# A nanobody against the KH-like domain of Der

The surface in question was a stretch of β-strands, flanked by a helix and by loops near both ends of the chain. It belonged to the KH-like domain of Der, a GTPase involved in ribosome assembly, from Novosphingobium aromaticivorans.

The target: KRVPTAALNRWFDDALAANPPPAPGGRRIKLRYITQAKTRPPGFVLFGTRLDQLPESYRRYLINGIRRELGFDAVPIRLTLRSPK

The starting nanobody: QVQLQESGGGLVQAGGSLRLSCAASGRTGSILLMGWFRQAPGKEREFVAAVHWEDGSAYNADSVKGRFTISRDNAKNTVSLQMNSLKPEDTAVYYCAAYALSEDGDDVPDYWGQGTQVTVSS

Nothing here was measured: the structures were predicted, and each swap's effect came from comparing modelled interfaces. Residues are numbered sequentially along each chain, not by an antibody scheme. Every swap was in the nanobody, and each mutant was built on and compared with the baseline, the best design up to that point.

## The CDR loops

We begin with L33V in CDR1 and Y99F in CDR3, which together left predicted binding about the same. One shortened a hydrophobic side chain and the other removed a hydroxyl. Neither the start nor this mutant had a reliable docking position, so there were no contacts to interpret, and the start remained the baseline.

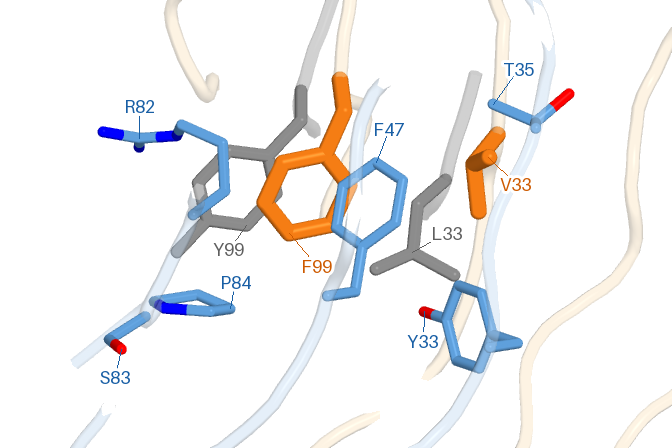
L33V and Y99F near target Tyr33, Thr35, Phe47, Arg82 and Pro84, with old side chains gray, new ones orange and target residues blue. In every panel, a dashed line is a polar contact in that particular model; the description keeps to bonds found in a majority of the models.

E54H in CDR2, paired with D106Q in CDR3, was predicted to diminish binding. Both removed a negative charge, which might matter against a target rich in arginine and lysine. With the placement still uncertain, that was only a guess.

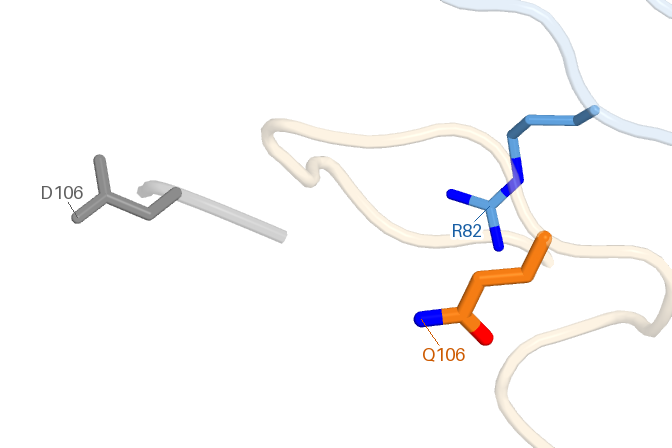
D106Q near target Arg82, with the old binder overlaid on the new pose.

Two CDR3 swaps, L101E and D110L, also gave a predicted loss. In effect, a carboxylate and a leucine traded places along the loop. The model again offered no trustworthy arrangement to explain the result.

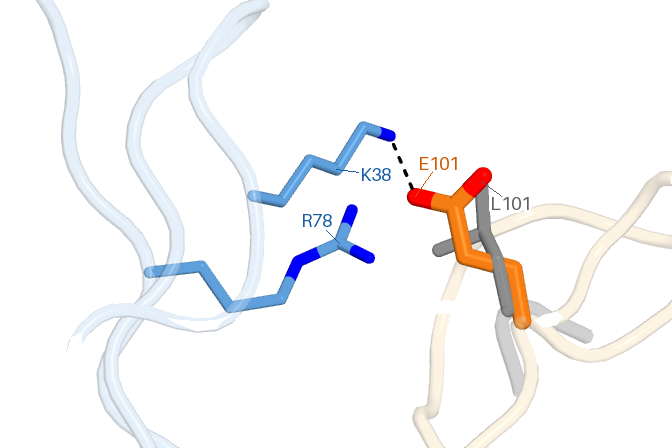
L101E near target Lys38 and Arg78, with the old binder overlaid on the new pose.

L101I with D106L was likewise expected to weaken binding. The first moved a branch point, and the second made an acidic position hydrophobic. No dependable contacts emerged, and none of the swaps so far was kept.

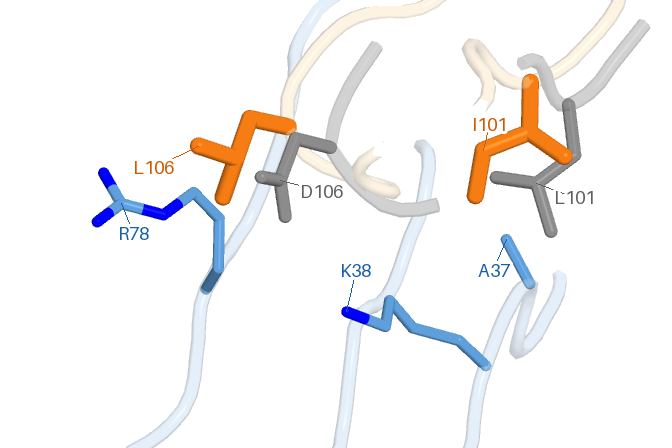
L101I and D106L near target Ala37, Lys38 and Arg78.

## CDR2 at the helix, CDR3 at the strands

S57W in CDR2, together with D106N, was predicted to boost binding. Now the nanobody had a credible pose. Its Trp57 lay against Thr5, Ala6 and Asn9 of the target's helix and Tyr33 on a strand, while its Asn106 hydrogen-bonded to target Arg78.

Why might that help? A broad indole ring can span helix and strand where a serine cannot reach, although this pair could not tell us which swap mattered more. Both entered the baseline.

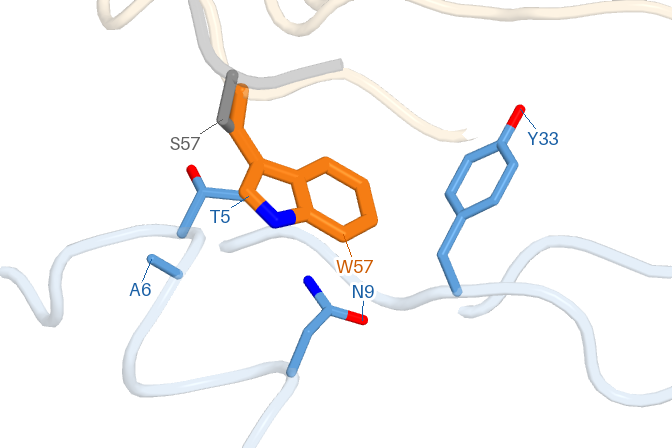
S57W with target Thr5, Ala6, Asn9 and Tyr33, the old binder overlaid on the new pose.

Combining D55K in CDR2 with L101Q brought a large predicted loss. In the baseline, the nanobody's Asp55 had hydrogen-bonded to target Thr5, and its Leu101 had rested against target Lys38. The mutant could no longer be placed reliably. Lysine cannot accept a hydrogen bond as aspartate does, and glutamine is more polar than leucine, so either swap might have contributed. Both were dropped.

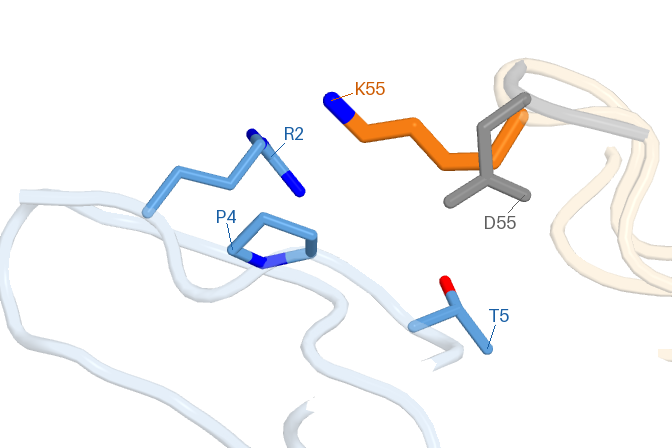
D55K near target Arg2, Pro4 and Thr5, with the mutant overlaid on the baseline's pose.

## CDR1 and CDR3 along the strands

L101Y alone made no appreciable difference to predicted binding. Where leucine had touched target Lys38, the tyrosine also reached Ala37 and Val45. The nanobody's Leu32 picked up target Thr35, and its Tyr99 moved from target Pro84 to Val45 and Arg82.

Against that, the nanobody's Asn106 lost its bond to Arg78, and its Val108 left Val45. The gains and losses may have cancelled, and the baseline kept its leucine.

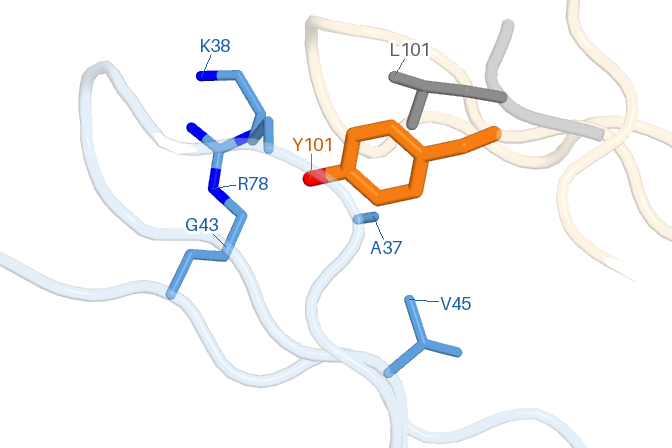
L101Y with target Ala37, Lys38, Gly43, Val45 and Arg78.

A predicted gain came from L33I with V108T in CDR3. The nanobody's Leu33 had sat against target Tyr33 and Phe47, and isoleucine added Thr35. Its Thr108 retained a backbone hydrogen bond to target Arg82 but gave up the valine's packing against Val45 and Arg82.

The nanobody's Tyr99 took up those partners and left Pro84, its Leu101 shifted from Lys38 to Ala37, and its Asn106 let go of Arg78. Perhaps the new side chains seated the loops better on the strands, though neither could be credited alone. Both were carried forward.

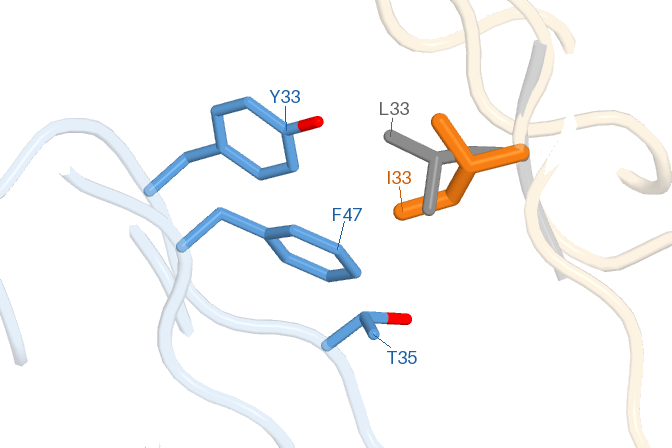
L33I with target Tyr33, Thr35 and Phe47.

D110G was predicted to diminish binding sharply. The nanobody's Asp110 had formed a salt bridge with target Arg82 and leaned on Pro84, whereas glycine only grazed Arg82. Because this was a single swap, the loss belonged to position 110. The likely cause was the missing charge pair and packing, possibly along with a floppier loop. Aspartate stayed.

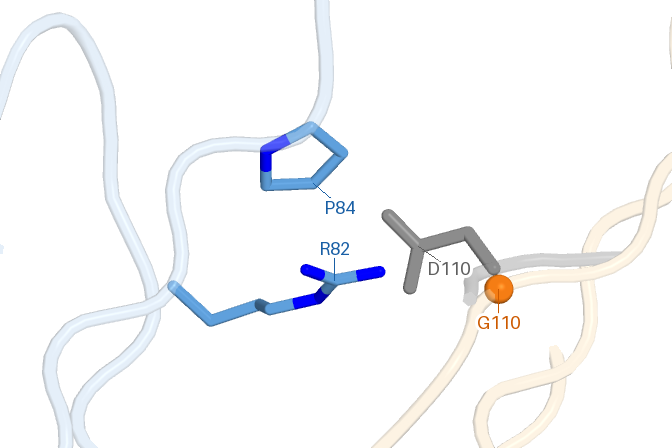
D110G with target Arg82 and Pro84.

Y99F, this time on its own, produced a predicted loss. The tyrosine had contacted target Val45, Phe47 and Arg82, while phenylalanine contacted Phe47 and Pro84. The nanobody's Asp110 lost Pro84, and new hydrogen bonds from its Asn106 to Arg78 and its Thr108 to Arg82 did not compensate.

The hydroxyl had no identified hydrogen bond to the target, so it may have helped by positioning the ring. That would have been hard to detect earlier, in a nanobody without a settled pose. Tyrosine was retained.

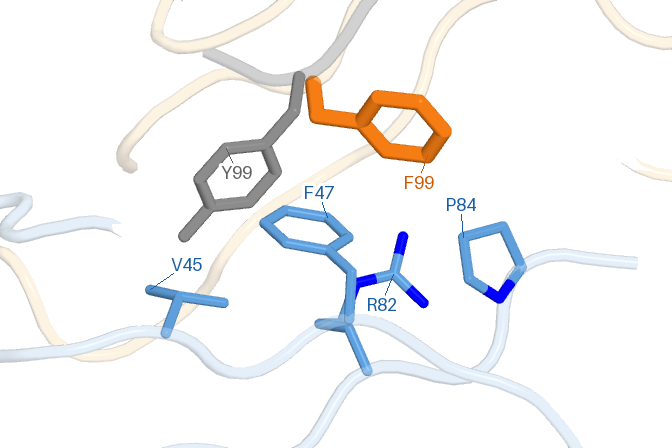
Y99F with target Val45, Phe47, Arg82 and Pro84.

With D104S in CDR3, predicted binding was essentially unchanged. Neither side chain made lasting contact with the target, which probably explained why this charge was dispensable. The baseline stood.

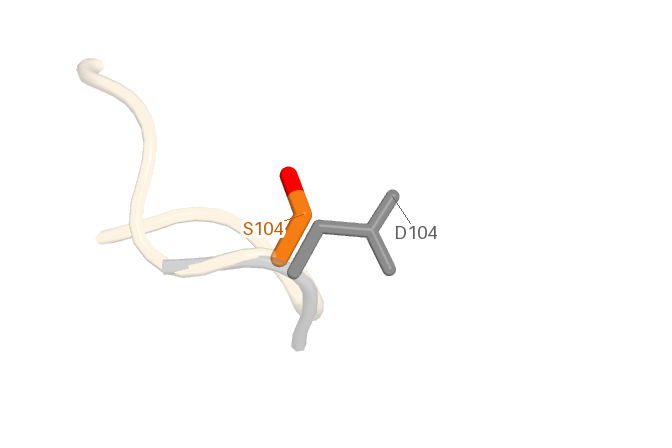
D104S, with no target residue close enough to be drawn.

Y99F combined with N106D was predicted to diminish binding. The nanobody's Phe99 again traded target Val45 for Pro84, and both its Asp110 and its framework Trp112 lost Pro84, although its Thr108 gained packing on Arg82. Asn106 had lacked a stable partner, and aspartate only brushed target Arg78. Y99F had already cost something alone, so we could not blame N106D. Neither was kept.

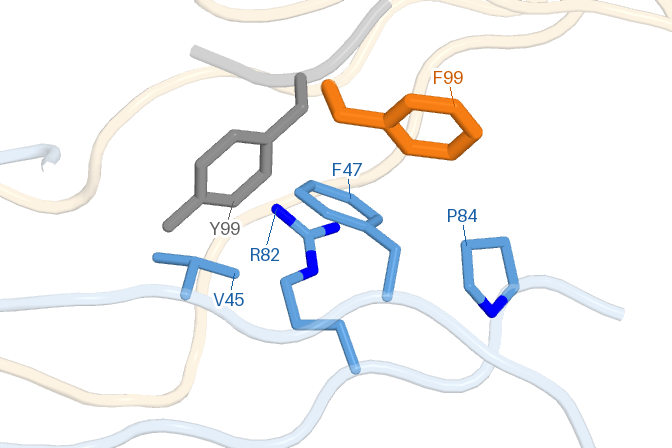
Y99F with target Val45, Phe47, Arg82 and Pro84.

For I33L with L101T, the result was a predicted loss. Leucine at the nanobody's position 33 held target Tyr33 and Phe47 but lost Thr35. Its Thr101 scarcely reached target Ala37, which Leu101 had packed against. Thinner nonpolar contact at either position was a plausible cause, and the baseline was left alone.

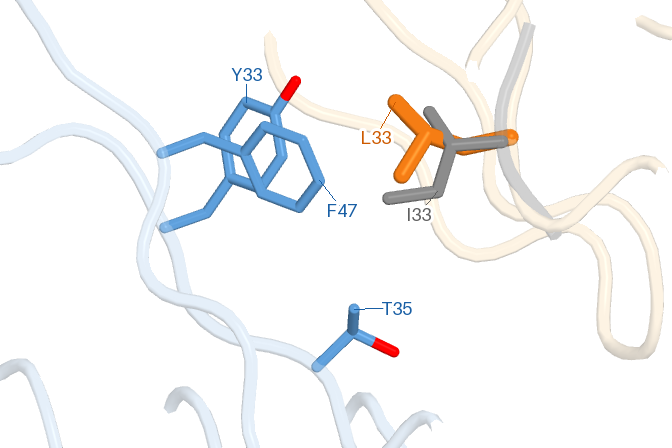
I33L with target Tyr33, Thr35 and Phe47.

## CDR2 and its neighbors at the helix

H52T in CDR2 was predicted to boost binding. Histidine had hydrogen-bonded to target Thr5 and Thr35 and pressed against Thr5, while threonine hardly touched either. However, the nanobody's Asp55 gained a hydrogen bond to the backbone of Thr5, and its Leu101 regained Lys38.

The smaller side chain may have let its neighbors settle closer. A residue can make respectable contacts and still be in the way. This mutant became the baseline.

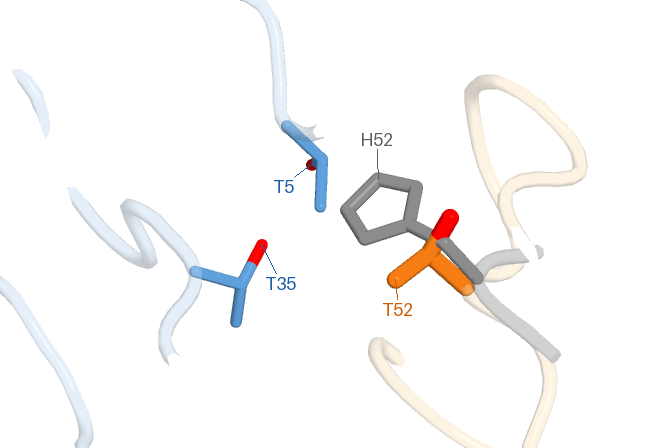
H52T with target Thr5 and Thr35.

D55Y and Y59F, both in CDR2, led to a steep predicted loss. The nanobody's Asp55 had hydrogen-bonded to both side chain and backbone of target Thr5, and its Tyr59 had lain against target Arg32 and Tyr33. The mutant had no dependable pose and was set aside. As with D55K, losing the carboxylate was a reasonable suspect, but both times another swap came with it.

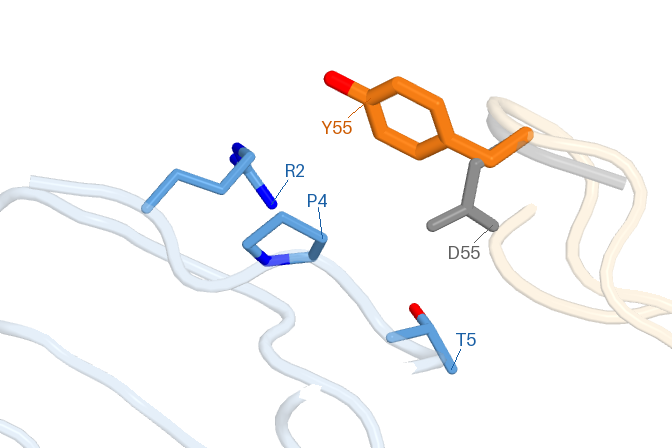
D55Y near target Arg2, Pro4 and Thr5, with the mutant overlaid on the baseline's pose.

Reverting two positions with I33L and W57S was predicted to diminish binding greatly. The nanobody's Ile33 had contacted target Tyr33 and Phe47, and its Trp57 had joined the helix to Tyr33. Without them, the model could not place the nanobody with confidence. I33L had appeared earlier in a milder loss, which pointed toward the tryptophan without isolating it. Neither reversion was kept.

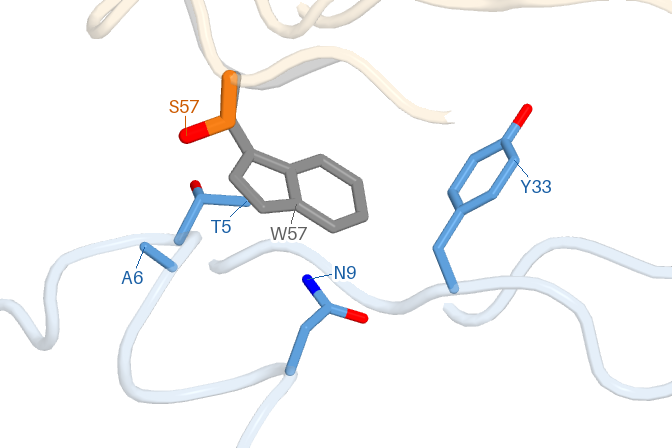
W57S with target Thr5, Ala6, Asn9 and Tyr33.

## The whole interface

The best design overall carried L33I, H52T, S57W, D106N and V108T. It showed a large predicted gain over the start, with moderate confidence in its modelled interface.

Its sequence: QVQLQESGGGLVQAGGSLRLSCAASGRTGSILIMGWFRQAPGKEREFVAAVTWEDGWAYNADSVKGRFTISRDNAKNTVSLQMNSLKPEDTAVYYCAAYALSEDGNDTPDYWGQGTQVTVSS

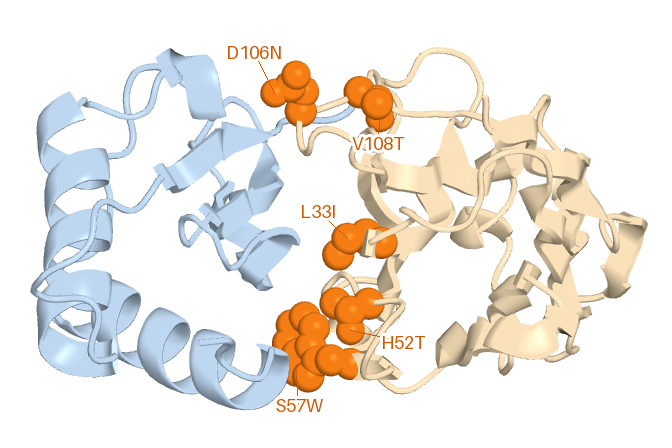
The final complex, with the target pale blue, the nanobody pale orange and side chains that differ from the start as orange spheres.

So what did this target want? At its helix, the predictions favored a large aromatic at nanobody position 57, reaching across to target Tyr33. They also favored aspartate at 55 to hydrogen-bond with target Thr5, and the smaller threonine over histidine at 52.

On the strands, the favored designs had isoleucine at nanobody position 33 against target Tyr33 and Phe47, and tyrosine at 99 against Val45, Phe47 and Arg82. At 101, leucine or tyrosine served about equally beside target Ala37 and Lys38.

Charge appeared useful where it had a partner. The clearest case was the nanobody's Asp110 with target Arg82, which also paired with its Asp107 and made a backbone hydrogen bond with its Thr108. The nanobody's Glu54 paired with target Arg2, and its framework residues Phe37, Arg45 and Trp112 covered target Pro84 and Lys85.

The predictions argued most directly against removing Asp110's side chain or Tyr99's hydroxyl. On the evidence of paired swaps, they also discouraged shrinking Trp57, replacing Asp55, or putting glutamate, glutamine or threonine at 101.